# Shaping a minibinder against EspC

Our target is the excreted virulence factor EspC (type VII ESX diderm) from Microbacterium.

Target sequence: MVIKMQRFLEMDLETAETQVDLVVEAYDSVVSSRKTLGELADGQTASLWTADGKSVALATALTTRYTAALKWLDAIEANLKAAAENISLAIKETTQLNESQKDGYYAQLETILGTGSVEA

Starting binder: MTKEEILKEADEIDEEFKKDMEEMKKKGSPLSYLFGQLAFLKIQVLLMKALAGDPSALEKAKKKKEKFKEAIKN

In silico complex, binder last:
Amino acid sequence: MVIKMQRFLEMDLETAETQVDLVVEAYDSVVSSRKTLGELADGQTASLWTADGKSVALATALTTRYTAALKWLDAIEANLKAAAENISLAIKETTQLNESQKDGYYAQLETILGTGSVEA
Amino acid sequence: MTKEEILKEADEIDEEFKKDMEEMKKKGSPLSYLFGQLAFLKIQVLLMKALAGDPSALEKAKKKKEKFKEAIKN
Repeated sequence: MVIKMQRFLEMDLETAETQVDLVVEAYDSVVSSRKTLGELADGQTASLWTADGKSVALATALTTRYTAALKWLDAIEANLKAAAENISLAIKETTQLNESQKDGYYAQLETILGTGSVEA
Repeated sequence: MTKEEILKEADEIDEEFKKDMEEMKKKGSPLSYLFGQLAFLKIQVLLMKALAGDPSALEKAKKKKEKFKEAIKN
């Protein structure tokens, strides 16, 4: 019995708004976190990490955490792009949204899908 | 709090997170897992701020960790 499952699975306006808002917020968090990590590693914070010989263990711990966070960011971006692709396909296929609504969501998702590599 | 103590607490948070994220991966939808990954990333940024000399960032990291653990319990 396929008809009931298709109607149940079709994306409606509330679901589209929720899922698009979540992935856009996630992308903003990734961008913000990468910027903050760069500031901690490279700017005035980086000179503090490496200029004080007494803090070698601290500098090593911060560098290790920075490197791990960058790998974590890359994994998050990959998952985010996969989620954005799935949401975009669901929006494309639903009959519950008009073309103007769909175009609005595509524009938001394009920021995520058209940026950066999904590979580490 | 000393930087050594902050580093020790950060390592403990990392170990707890690994367990929590494996549980979340088994239970949750792809979006729920993504939300968990983001929560952990924000915790890592706060822990690095604490190690860089912002002592209030450690308490913020602990608070976020507690909110995350409550969220995965449903």

Every structure and binding effect we discuss is predicted by computer, and none is measured in a laboratory.

## 1. Positions 47 and 48

We begin in the binder's second helix, with L to F at position 47 and M to R at position 48. Basically, the pair pushes predicted binding sharply downward. Beforehand, M48 rests against target L37 and Y66, while L47 grazes target R65. The variant cannot be placed reliably, so we have no new contacts to read. Burying a charge among hydrophobic residues may be the trouble. The starting binder remains our working design.

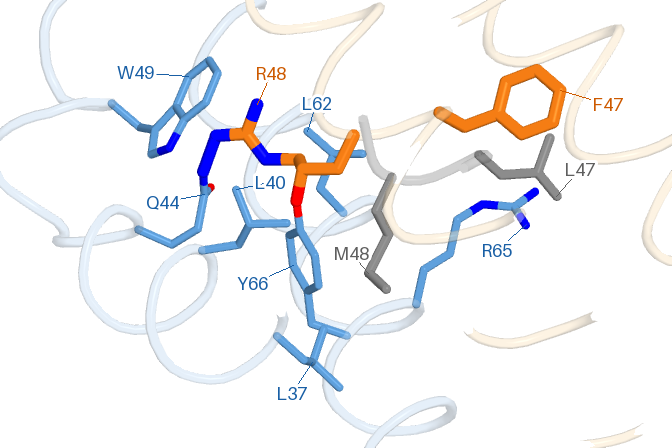
M to R at position 48 and L to F at position 47, with old side chains gray, new ones orange, and target residues including L37, R65 and Y66 blue. In every panel, a dashed line is a polar contact in that particular model; some don't hold up in repeat predictions, and the text doesn't count them.

## 2. Positions 7 and 17

Modeling suggests that, with L to Q at position 7 and F to W at position 17, the binder retains its affinity. Both sit in the first helix. Q7 only brushes target A61, where leucine rested, and W17 gives up a faint contact with target W72. Neither old contact seems decisive, and we keep the working design.

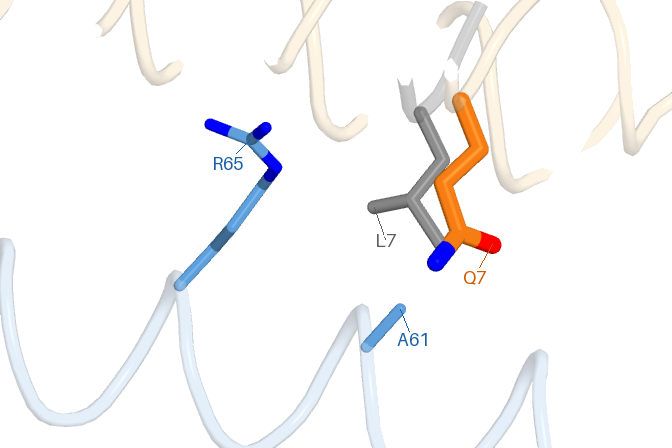
L to Q at position 7, beside target A61 and R65.

## 3. Position 52

Predicted affinity for the variant with A to Q at position 52 goes up. Alanine, in the second helix, hardly reaches target L40, whereas the longer glutamine lies against target L62. Binder F35, L38 and L41 also pick up contacts, so the benefit may be spread along the helix. We carry Q52 forward.

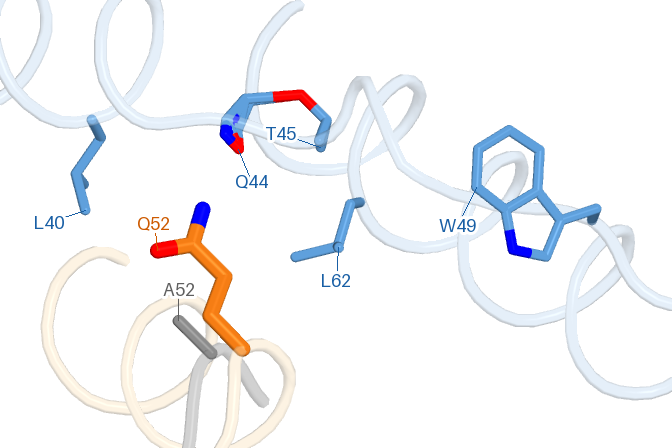
A to Q at position 52, with target L40, Q44 and L62.

## 4. Positions 31 and 48

After L to W at position 31 and M to G at position 48, we expect a large loss in affinity relative to the working design. Binder residue 31 trades target Q19 and L22 for V23. M48 nestles among target L40, L62, R65 and Y66, but glycine offers just a backbone hydrogen bond to Y66. An emptied pocket is a likely cost, though the tryptophan may contribute. We keep neither.

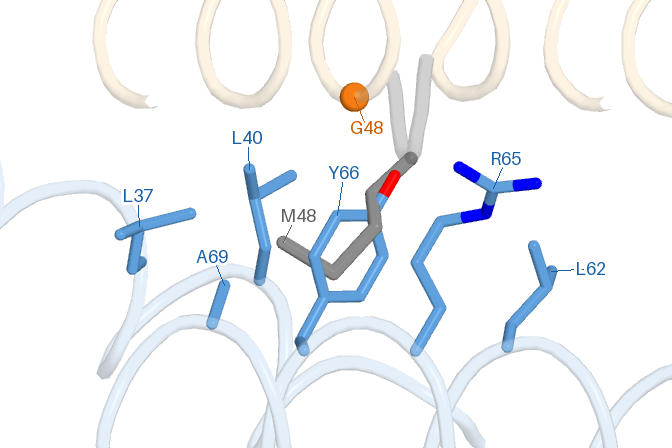
M to G at position 48, amid target L40, L62, R65 and Y66.

## 5. Positions 42 and 48

Now take K to R at position 42 with M to V at position 48. Basically, this drives modeled binding far downward. Arginine preserves the hydrogen bond to target S29, but valine loses target L62, and the binder shifts its seat. A short, branched side chain probably lacks methionine's reach. The working design stands.

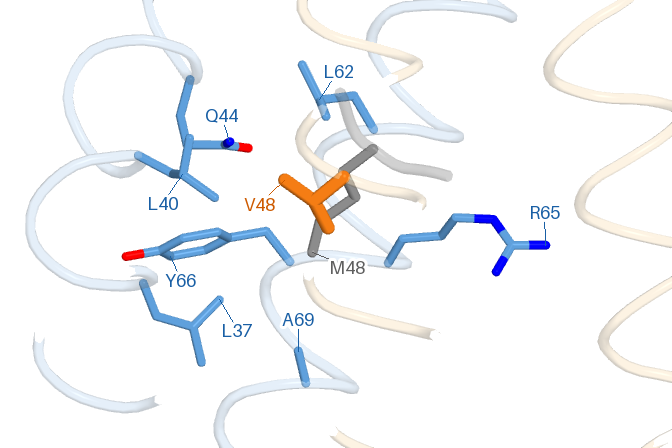
M to V at position 48, with target L40, L62 and Y66.

## 6. Position 51

Modeling suggests that, on changing L to Y at position 51, the binder loses a great deal of affinity. Leucine fits against target L58 and L62, while the tyrosine variant yields no trustworthy complex. Perhaps the ring is too bulky for this spot. Leucine stays.

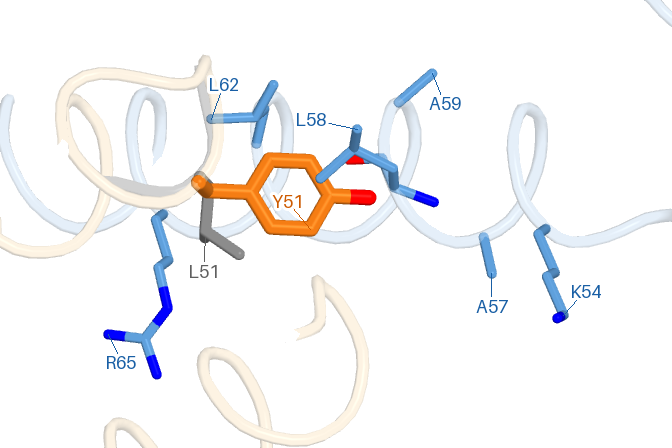
L to Y at position 51, laid onto the earlier design's pose near target L58 and L62.

## 7. Positions 45 and 47

Predicted affinity for the variant with V to I at position 45 and L to E at position 47 rises. The larger isoleucine keeps target L37 and L40 and adds S33 and T36. Glutamate turns a glancing contact with target R65 into a salt bridge, and binder M21 now meets target W72. Fuller packing and complementary charge could each help, but we cannot divide the credit. Both changes join the working design.

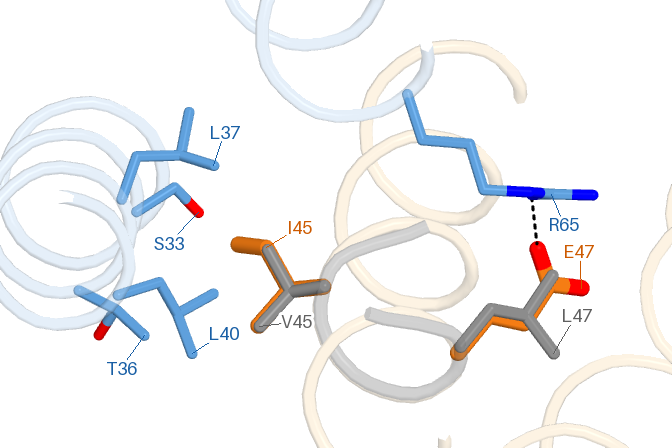
V to I at position 45 and L to E at position 47, with target S33, T36, L37, L40 and R65.

## 8. Position 29

After S to T at position 29, the binder is expected to match the working design in affinity. This binder loop position makes no lasting contact with the target either way, so the extra methyl group presumably has little to do. We stay with serine.

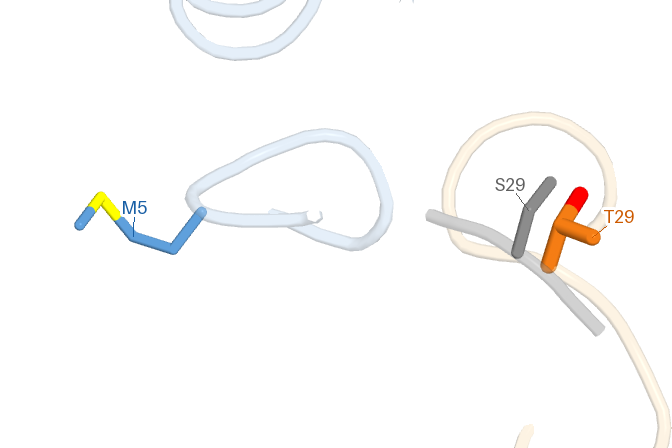
S to T at binder position 29, with target M5.

## 9. Positions 48 and 52

Here we pair M to V at position 48 with Q to Y at position 52. Basically, predicted binding heads steeply downward. Tyrosine adds target Q44 and L48 to the L62 contact, but valine retains only R65 from methionine's target pocket. Binder Q44 also loses its hydrogen bond to target R65. Valine has now fared badly with different partners, which points toward position 48. We drop both changes.

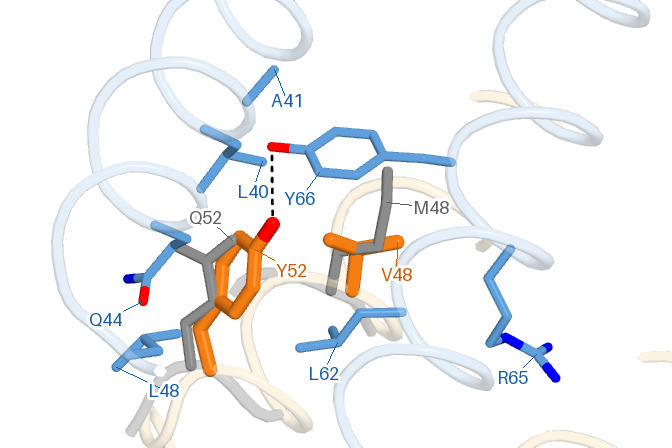
M to V at position 48 and Q to Y at position 52, with target Q44, L48, L62 and R65.

## 10. Position 49

Modeling suggests that, with K to H at position 49, the binder holds on to its affinity. Either side chain leans on target L40, so lysine's charge appears unimportant to that contact. The working design keeps K49.

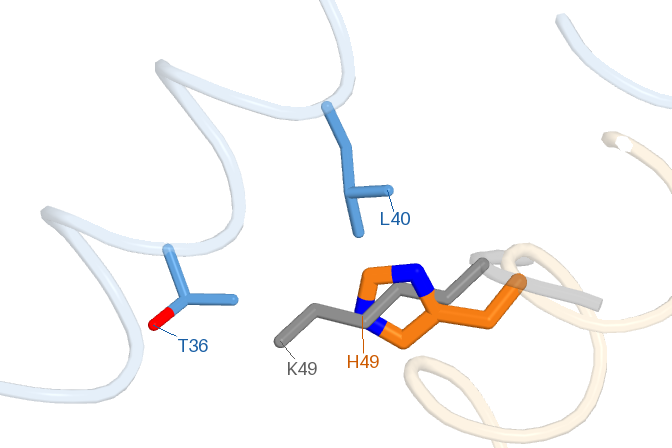
K to H at position 49, beside target T36 and L40.

## 11. Positions 17 and 44

Predicted affinity for the variant with F to M at position 17 and Q to M at position 44 goes up. Residue 17 has no stable target contact before or after. Binder residue 44 exchanges a hydrogen bond to target R65 for packing against target A69 and W72. That nonpolar surface suits methionine, making it the likelier contributor, although it is never tested alone. We carry both forward.

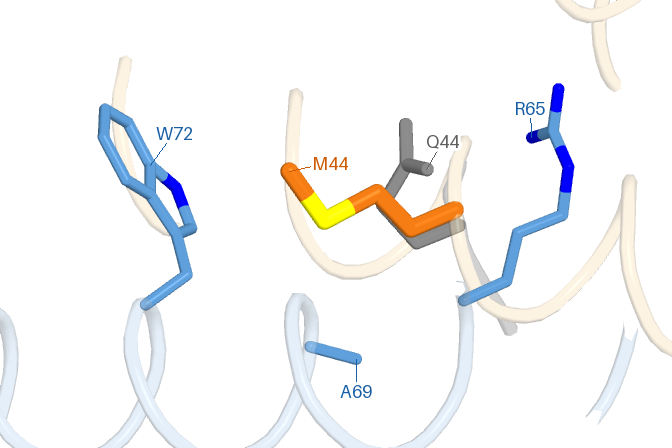
Q to M at position 44, with target R65, A69 and W72.

## 12. Position 33

After Y to F at position 33, we expect affinity on a par with the working design. Tyrosine skims target W72 and N79, and phenylalanine skims only N79. The hydroxyl seems to add little at this edge of the interface. We leave Y33 in place.

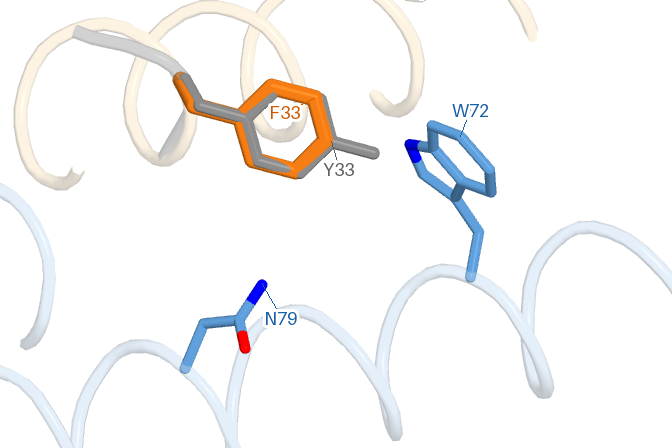
Y to F at position 33, near target W72 and N79.

## 13. Positions 7 and 31

Basically, L to V at position 7 together with L to E at position 31 pushes computed binding downward. Valine loses target A61 and just grazes R65. Glutamate scarcely engages target Q19 and L22, where leucine sat snugly, and nearby binder L34 and F35 shed contacts too. A charge may suit this patch poorly, though either change could be responsible. Neither is kept.

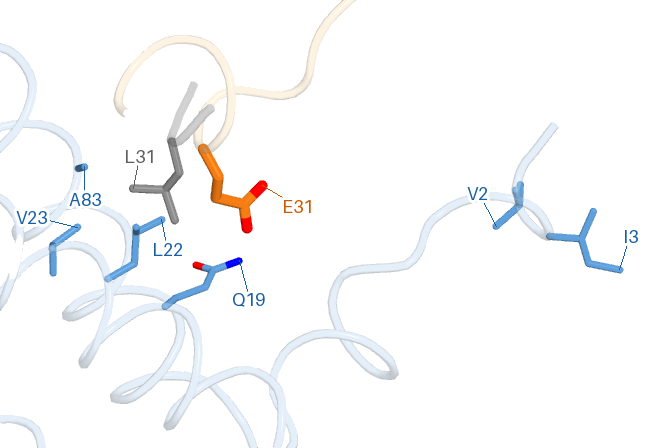
L to E at position 31, with target Q19, L22 and V23.

## 14. Positions 21 and 31

Modeling suggests that, with M to Y at position 21 and L to Y at position 31, the binder loses much of its affinity. Residue 21 still meets target W72, while Y31 keeps target L22 but loses Q19. Again binder L34 parts from target I76 and N79, and binder F35 from target E25. Leucine at 31 may help seat this end of the helix. The working design is unchanged.

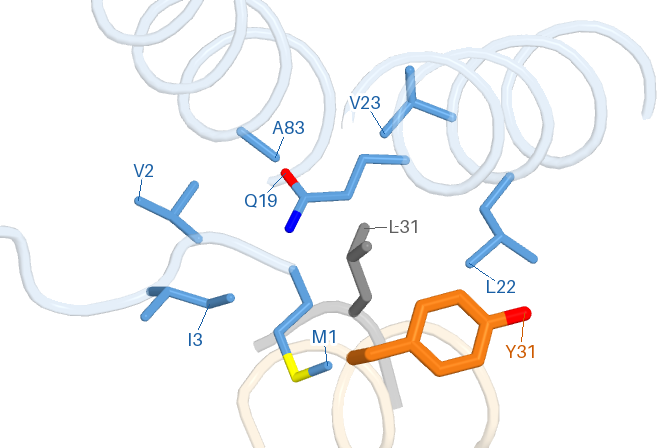
L to Y at position 31, with target Q19, L22 and A83.

## 15. Position 51

Predicted affinity for the variant with L to R at position 51 goes down. Arginine keeps target L62, loses L58 and brings its positive charge close to target R65. Repulsion is a plausible cause, and binder L7 and M48 lose contacts as well. We retain leucine.

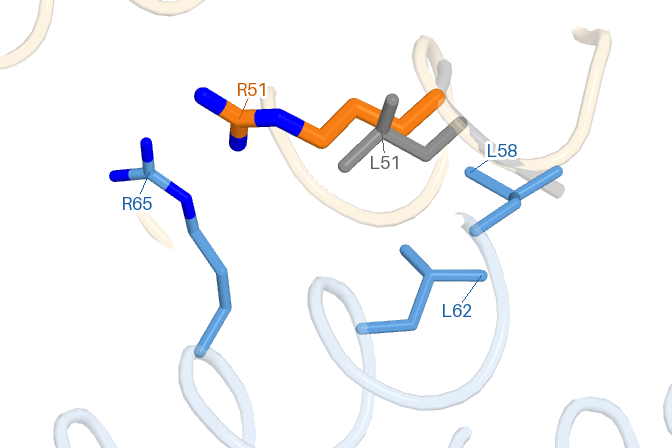
L to R at position 51, beside target L58, L62 and R65.

## 16. Position 52

After Q to S at position 52, the binder is predicted to stay level with the working design in affinity. Glutamine by now hydrogen bonds to the backbone of target L40 and lies against target L48 and L62, whereas serine hardly reaches L62. The contacts do not explain why so little changes. Q52 remains.

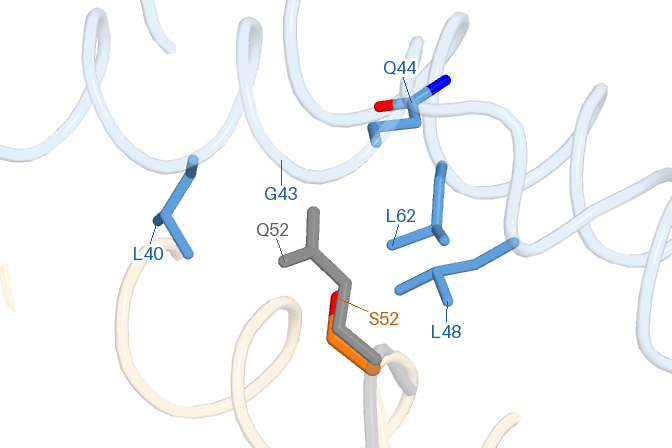
Q to S at position 52, with target L40, L48 and L62.

## 17. Positions 42 and 51

Basically, K to Q at position 42 with L to S at position 51 moves predicted binding neither up nor down. Residue 42 switches its hydrogen bond from target S29 to S33. Serine gives up target L58 and L62 but hydrogen bonds to target Q44, which may compensate. So a small polar residue can serve at 51, at least in this pairing. We adopt neither change.

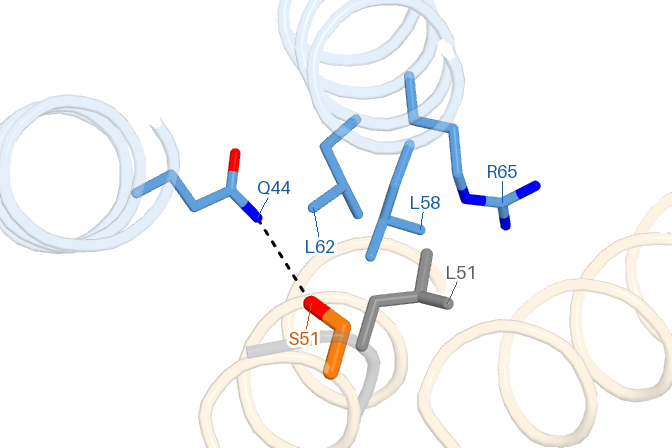
L to S at position 51, with target Q44, L58 and L62.

## 18. Positions 45 and 49

Modeling suggests that, with I to F at position 45 and K to Q at position 49, the binder keeps about the same affinity. Phenylalanine covers target S33, T36, L37 and L40 just as isoleucine does, and glutamine maintains the contact with target L40. There appears to be room for a ring at 45, without clear benefit. The working design stays as it is.

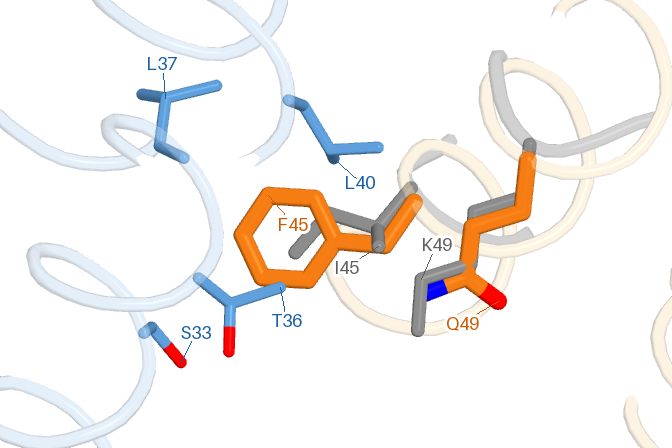
I to F at position 45 and K to Q at position 49, with target S33, T36, L37 and L40.

## What EspC wants from a binder

The best design of the series carries Q52, I45, E47, M17 and M44 from steps 3, 7 and 11. It is predicted to bind far better than the start, through a confidently modeled interface.

Final binder: MTKEEILKEADEIDEEMKKDMEEMKKKGSPLSYLFGQLAFLKIMILEMKALQGDPSALEKAKKKKEKFKEAIKN

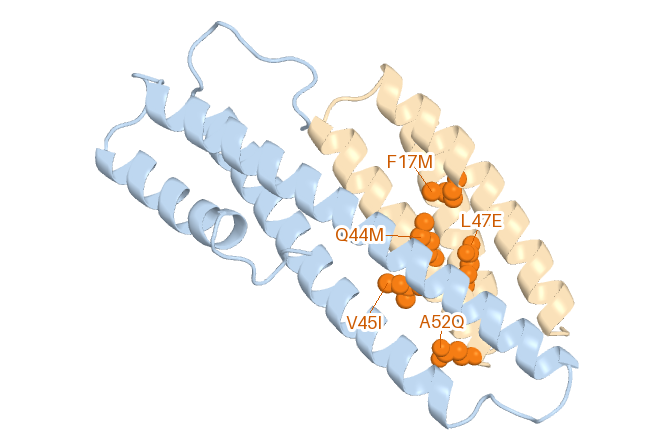
The whole final complex, with the target pale blue, the binder pale orange and side chains that differ from the start as orange spheres.

The predictions favor a long, mostly hydrophobic face on the binder's second helix. At one end, they favor flexible M48 among target L40, L62, R65 and Y66. At the other, they favor L31 against target Q19 and L22. Every replacement at either position fares worse, although always alongside another change. In between, binder L34, Q37, L38, F40 and L41 cover the surface around target W72 and I76, but these positions go untested.

The improved designs put a nonpolar methionine at 44 against target A69 and W72, and something larger than valine at 45. They also place an acid at 47, joining binder D11 and D14 around target R65. At 52, glutamine beats alanine, yet serine later does about as well. Binder positions 29, 33 and 49 tolerate the changes tried.

Finally, the predictions steer us away from shortening or charging residue 48, from an aromatic ring or an acid at 31, and from either a bulky tyrosine at 51 or a positive charge there beside target R65.